# Designing a minibinder for a Pseudanabaena LprI-like protein

The target is the lysozyme inhibitor LprI-like N-terminal domain-containing protein from Pseudanabaena.

Target sequence: MNFINNNKVLPTSLGFMLTCFLGAVLPLSAQERTNCARANSGVEQQRCARLAYEKADRELNSVWKDVISQLSGNEKERLIDRQLAWINERDATCDRETQDNRRGSGYRIFLNSCLRRVTIERTEFLREYLR

Starting binder: QFEFEISDSLFQRLQRLMRRFERNNDDDDDDFFDDDGDDGGGASRRILQILRMLLRYFLRNFA

All structures and outcomes described here are computed predictions, and none comes from an experiment.

1. The binder mutations Arg20→Tyr/Phe62→Tyr leave predicted binding about the same, so the starting design remains the template, the best design so far and the base for the next variant. Position 20, in helix 1, makes no lasting target contact with either side chain. In the C-terminal loop, Tyr62 rests against the target's Lys65, which Phe62 only grazes, while the binder's Asp8 loses its hydrogen bond to target Asn61.

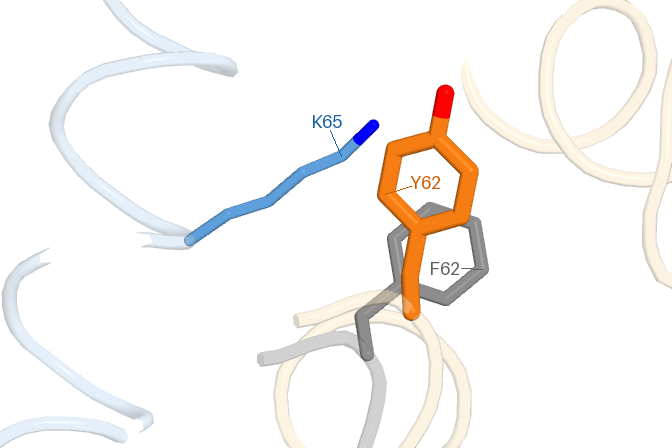
Phe62→Tyr beside target Lys65, with the old side chain gray, the new one orange and the target residue blue. Only one of the repeated predictions is pictured each time, with dashes for its possible hydrogen bonds; only those that persist from model to model count as bonds in the text.

2. Leu59→Ile, in helix 2, brings a large predicted loss. Leu59 nestles among the target's Trp64, Ile80, Gln83 and Leu84 and makes a backbone hydrogen bond to Trp64. With isoleucine, the binder cannot be placed reliably. The two side chains are similarly large and hydrophobic, so shape may be the issue: isoleucine branches closer to the backbone.

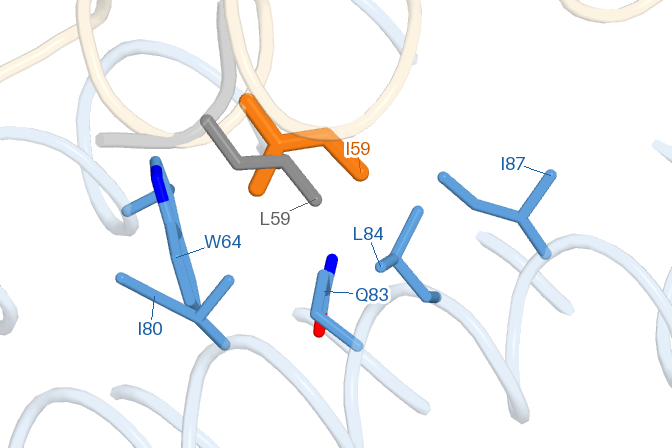
Leu59→Ile among target Trp64, Ile80, Gln83, Leu84 and Ile87.

3. Gln12→Gly/Leu55→Met makes little predicted difference and is not kept. In helix 1, glycine gives up glancing contacts with the target's Glu54 and Asp57. In helix 2, the longer methionine keeps leucine's contact with target Leu84 and also reaches Ile87, without a net benefit for the pair.

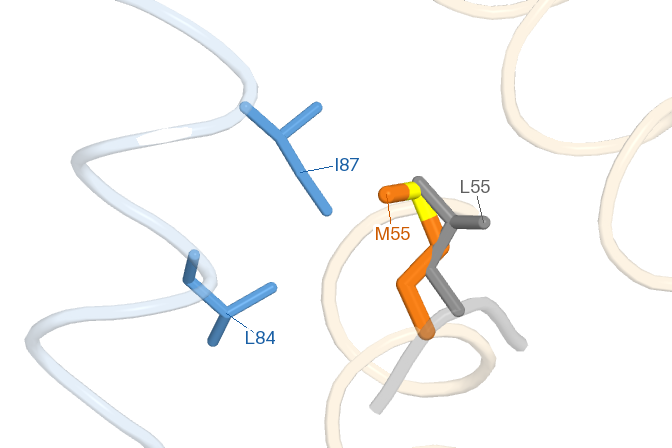
Leu55→Met next to target Leu84 and Ile87.

4. For Gln15→Leu/Arg19→Thr, both in helix 1, the predicted effect is strongly negative. In the template, Gln15 lies against the target's Ile87 and hydrogen-bonds to its Arg90, while Arg19 touches target Asp91 and forms a salt bridge with Asp95. The variant has no dependable pose. Leucine's side chain cannot hydrogen-bond and threonine is short and uncharged, so either mutation could be responsible.

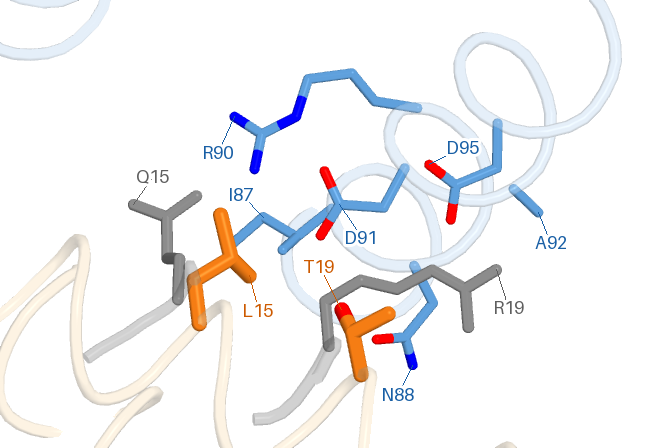
Gln15→Leu/Arg19→Thr with target Ile87, Arg90, Asp91 and Asp95.

5. Leu55→Lys gives a large predicted loss. The binder's Leu55 leans on target Leu84, and with lysine there the binding geometry becomes uncertain. Since methionine is tolerated in variant 3, the likely problem is a charge placed against a hydrophobic patch.

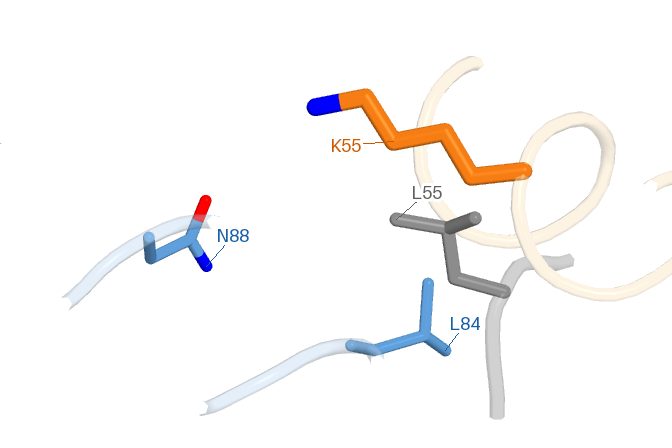
Leu55→Lys near target Leu84 and Asn88.

6. With Leu59→Tyr, the predicted effect is negative. Leucine's fit against the target's Trp64, Ile80, Gln83 and Leu84 gives way to an unresolved pose. Tyrosine costs less than isoleucine, but together they suggest a site that suits leucine's shape better than either a bulky ring or an early branch.

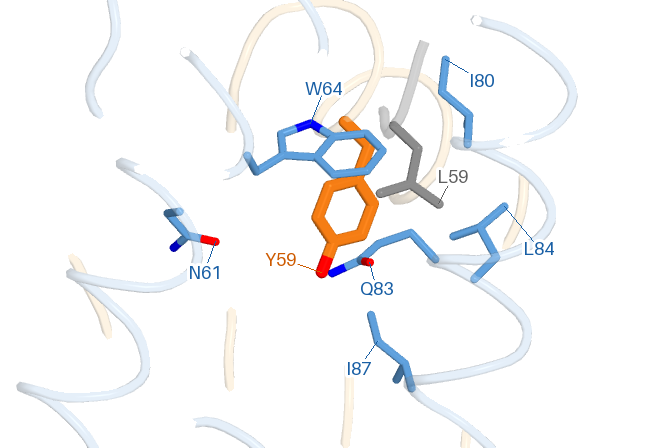
Leu59→Tyr among target Asn61, Trp64, Ile80, Gln83, Leu84 and Ile87.

7. Arg19→Leu/Arg52→Tyr produces a large predicted loss, and no trustworthy pose emerges. The binder's Arg52, in helix 2, only brushes target Leu84, whereas Arg19 engages the target's acidic Asp91 and Asp95. Both variants lacking Arg19 fare badly, which points to that side chain, although neither isolates it.

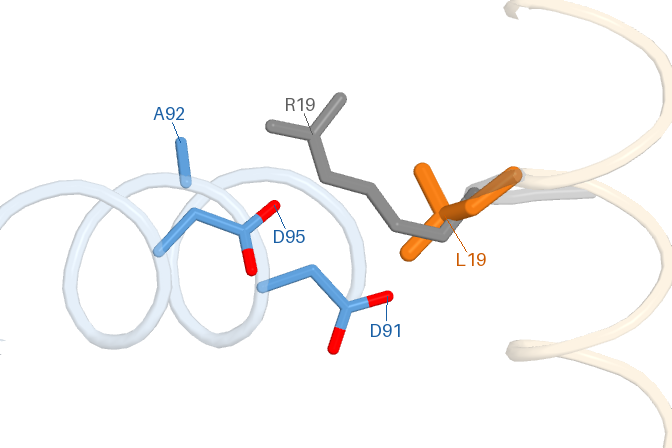
Arg19→Leu facing target Asp91, Ala92 and Asp95.

8. Gln15→Glu comes out as a predicted loss, so the starting design is still the template. Glutamate might seem a natural partner for target Arg90, to which Gln15 hydrogen-bonds, yet the binder no longer docks convincingly. Perhaps neighboring target acids such as Asp91 make a negative charge unwelcome.

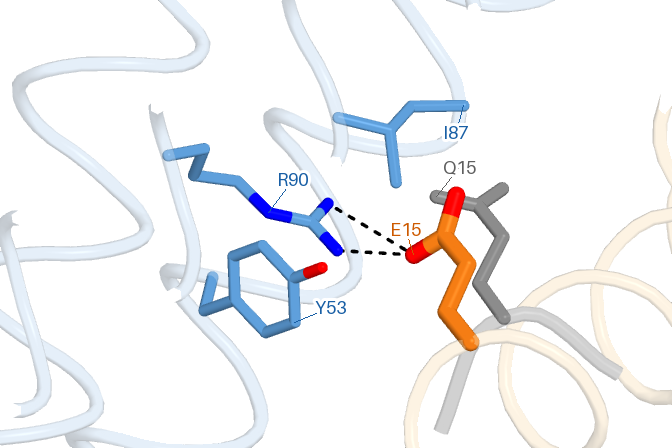
Gln15→Glu with target Tyr53, Ile87 and Arg90.

9. Arg13→Gln/Glu22→Arg, in helix 1, yields a predicted gain and becomes the template. Position 13 has no stable target contact before or after, but Arg22 hydrogen-bonds to target Asn88, which Glu22 hardly reaches. Elsewhere, the binder's Arg19 meets target Leu115, its Asp27 forms a salt bridge with target Arg102, and its Ala63 touches target Ser69. A positive charge plausibly suits this acidic stretch of the target, though the credit belongs to the pair.

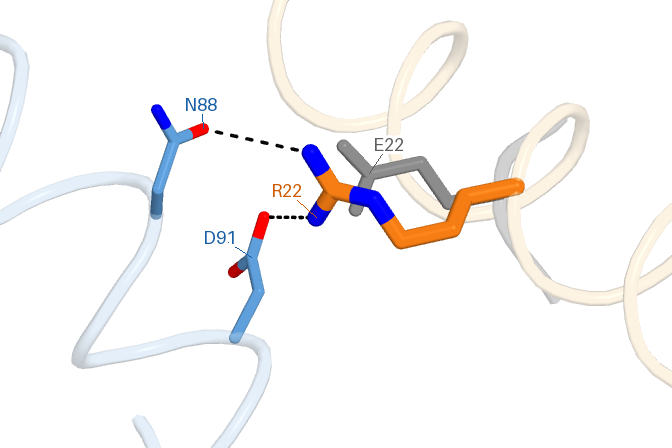
Glu22→Arg beside target Asn88 and Asp91.

10. Phe62→Ser is predicted to be neutral, and the template stands. The binder's loop phenylalanine now contacts the target's Trp64 and Lys65, while serine keeps only Lys65. The ring apparently adds little here.

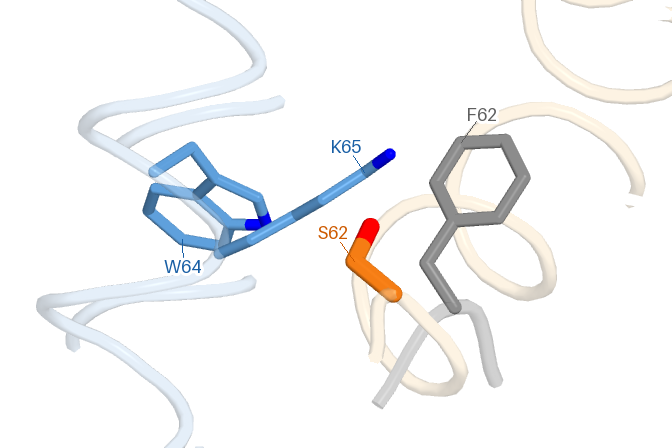
Phe62→Ser near target Trp64 and Lys65.

11. After Asp36→Gly, predicted binding is essentially unchanged, and the mutation is dropped. This loop position has no persistent target contact in either form. Elsewhere, the binder's Arg16 is no longer close to the like-charged target Arg50, and its Ala63 loses touch with target Ile68.

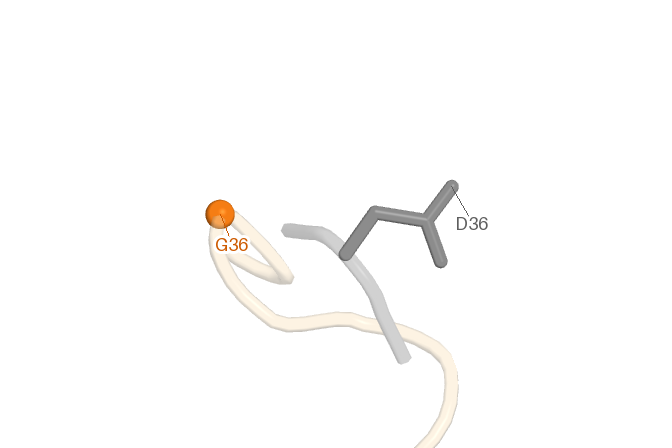
Asp36→Gly, with no target residue close enough to draw.

12. The predicted effect of Arg16→Asp/Phe58→Trp is positive, and both mutations enter the template. In helix 1, Arg16 pairs with target Glu54 but sits near the positive target Arg50; aspartate turns that likely repulsion into a salt bridge. In helix 2, the larger Trp58 reaches target Asn61, where phenylalanine has no regular partner. Either could drive the gain. Meanwhile, binder Gln12 gains a hydrogen bond to Arg50, binder Arg19 comes near that same positive charge, and Ala63 leaves target Ser69.

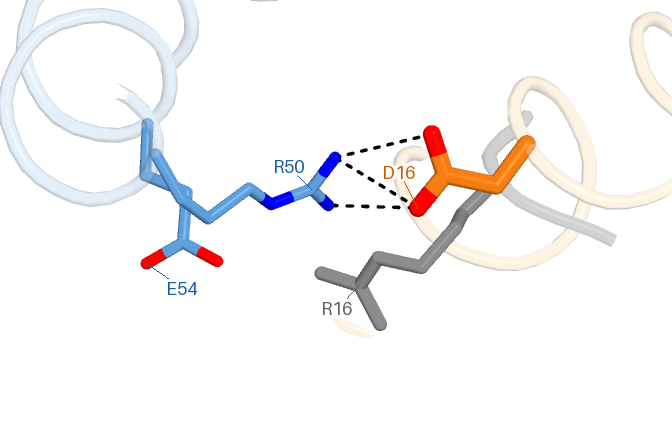
Arg16→Asp with target Arg50 and Glu54.

13. Phe62→Ser, tried on this template, gives a predicted gain and is carried forward. Serine settles against target Lys65, which phenylalanine now only skims. The binder's Trp58 adds a contact with target Trp64 and its Ala63 regains target Ser69, although its Gln12 lets go of target Arg50 and Glu54. The same mutation is neutral in variant 10, so a smaller residue may help by making room for the new tryptophan.

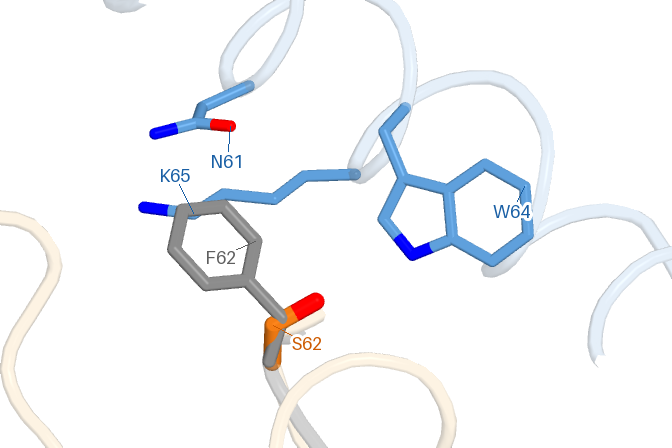
Phe62→Ser with target Asn61, Trp64 and Lys65.

14. Gln15→Asn/Leu55→Met results in a predicted loss and is set aside. Asn15 retains the hydrogen bond to target Arg90, Met55 covers target Leu84 and Ile87 where leucine now only grazes Leu84, and binder Arg60 gains a backbone hydrogen bond to target Lys76. These contacts do not explain the loss. Variant 3 tolerates Met55, which casts suspicion on the shorter Asn15, but the template has changed since then.

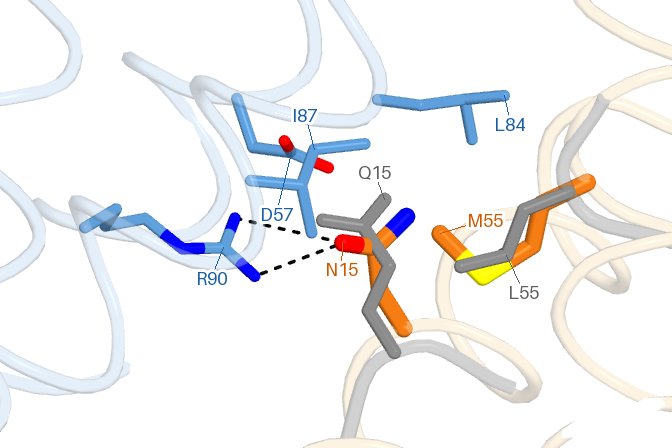
Gln15→Asn/Leu55→Met with target Asp57, Leu84, Ile87 and Arg90.

15. Arg23→Pro/Arg56→Leu has no clear predicted effect, leaving the template as it is. In helix 1, proline forfeits a salt bridge to target Asp95 but also ends a like-charge contact with target Arg102. In helix 2, Leu56 keeps target Leu84 while losing Ile80 and the salt bridge to Asp81. The binder's Arg22 may compensate, as it now lies along target Asp91 and Ala92 and pairs with Asp95.

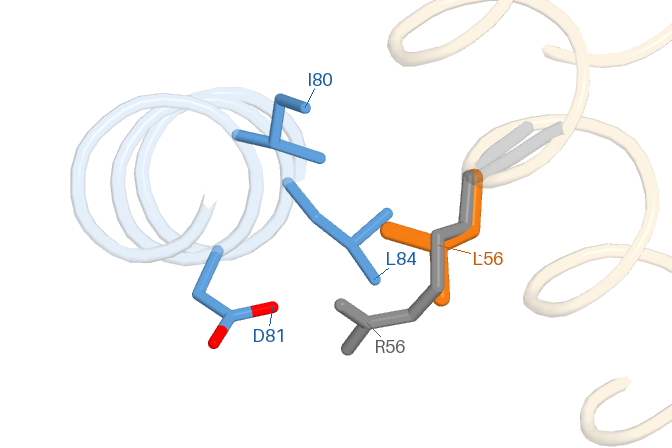
Arg56→Leu beside target Ile80, Asp81 and Leu84.

16. With Phe2→Leu/Met53→Glu, the prediction stays level and neither mutation is adopted. Position 2, in the N-terminal loop, and position 53, in helix 2, lack lasting target contacts before and after. Binder Arg60 again picks up a backbone hydrogen bond to target Lys76, to no evident advantage.

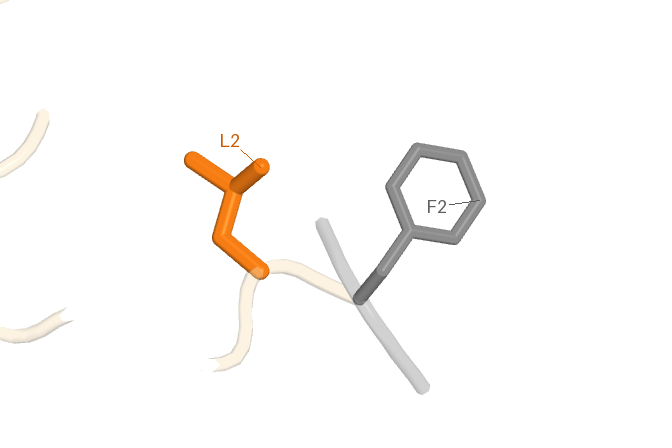
Phe2→Leu, with no target residue near enough to show.

17. Arg20→Ile brings neither a predicted gain nor a loss, and the template keeps arginine. As with tyrosine in variant 1, this helix 1 position does not engage the target, which probably explains its tolerance.

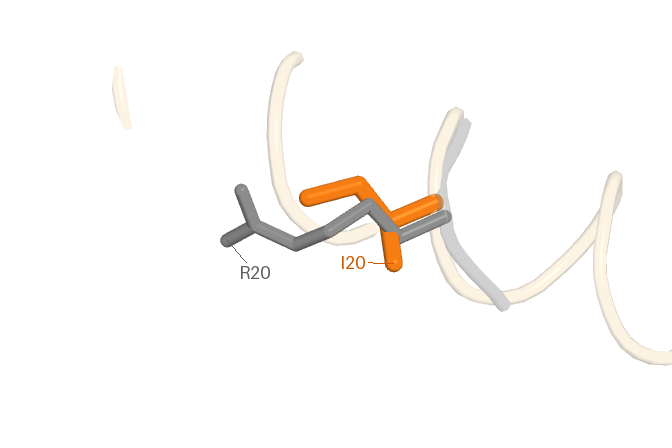
Arg20→Ile, with no target residue within drawing range.

18. Phe2→Leu alone leaves the prediction much the same and is not retained. Neither side chain holds a contact with the target, in line with variant 16.

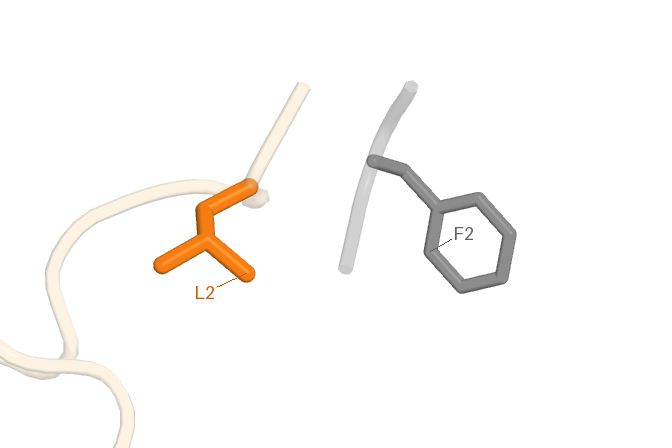
Phe2→Leu, with no target residue close enough to appear.

The best design overall is variant 13, which carries Arg13→Gln/Arg16→Asp/Glu22→Arg/Phe58→Trp/Phe62→Ser. It shows a large predicted gain over the start, and its interface is modelled with confidence.

Final binder: QFEFEISDSLFQQLQDLMRRFRRNNDDDDDDFFDDDGDDGGGASRRILQILRMLLRYWLRNSA

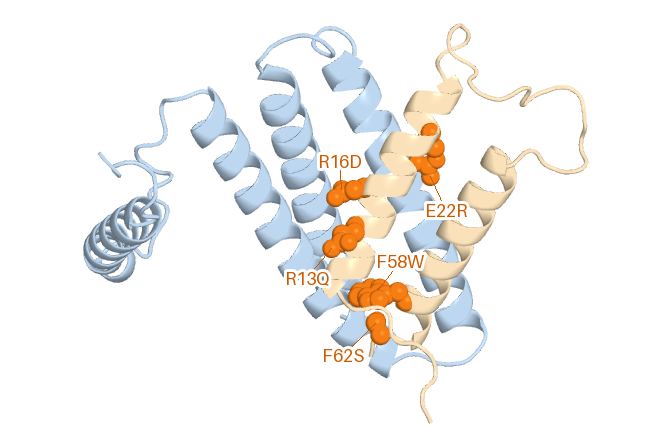
The whole final complex, with the target pale blue, the binder pale orange and the side chains that differ from the start as orange spheres.

On binder helix 2, the predictions favor hydrophobic side chains of particular shapes. Leucine at 59 fits against the target's Trp64, Gln83 and Leu84, with a nonpolar residue at 55 beside it. Tryptophan at 58, accompanied by a small serine at 62, covers target Asn61, Trp64 and Lys65. At the rim, the binder's Arg56 and Arg60 pair with target Asp81 and Glu77.

On helix 1, they favor matched polar partners: neutral Gln15 for target Arg90, Asp16 for target Arg50, and arginines at 19 and 22 for the target surface around Asp91. The evidence for positions 16, 19, 22 and 58 comes only from paired mutations. Not every salt bridge seems essential, since the binder's Arg23 and Arg56 can be replaced together at little predicted cost.

The predictions argue against isoleucine or tyrosine at 59, lysine at 55 and glutamate at 15, and more tentatively against shortening Gln15 or removing Arg19. Mutations at binder positions 2, 20, 36 and 53, which lack stable target contacts, offer no predicted gain.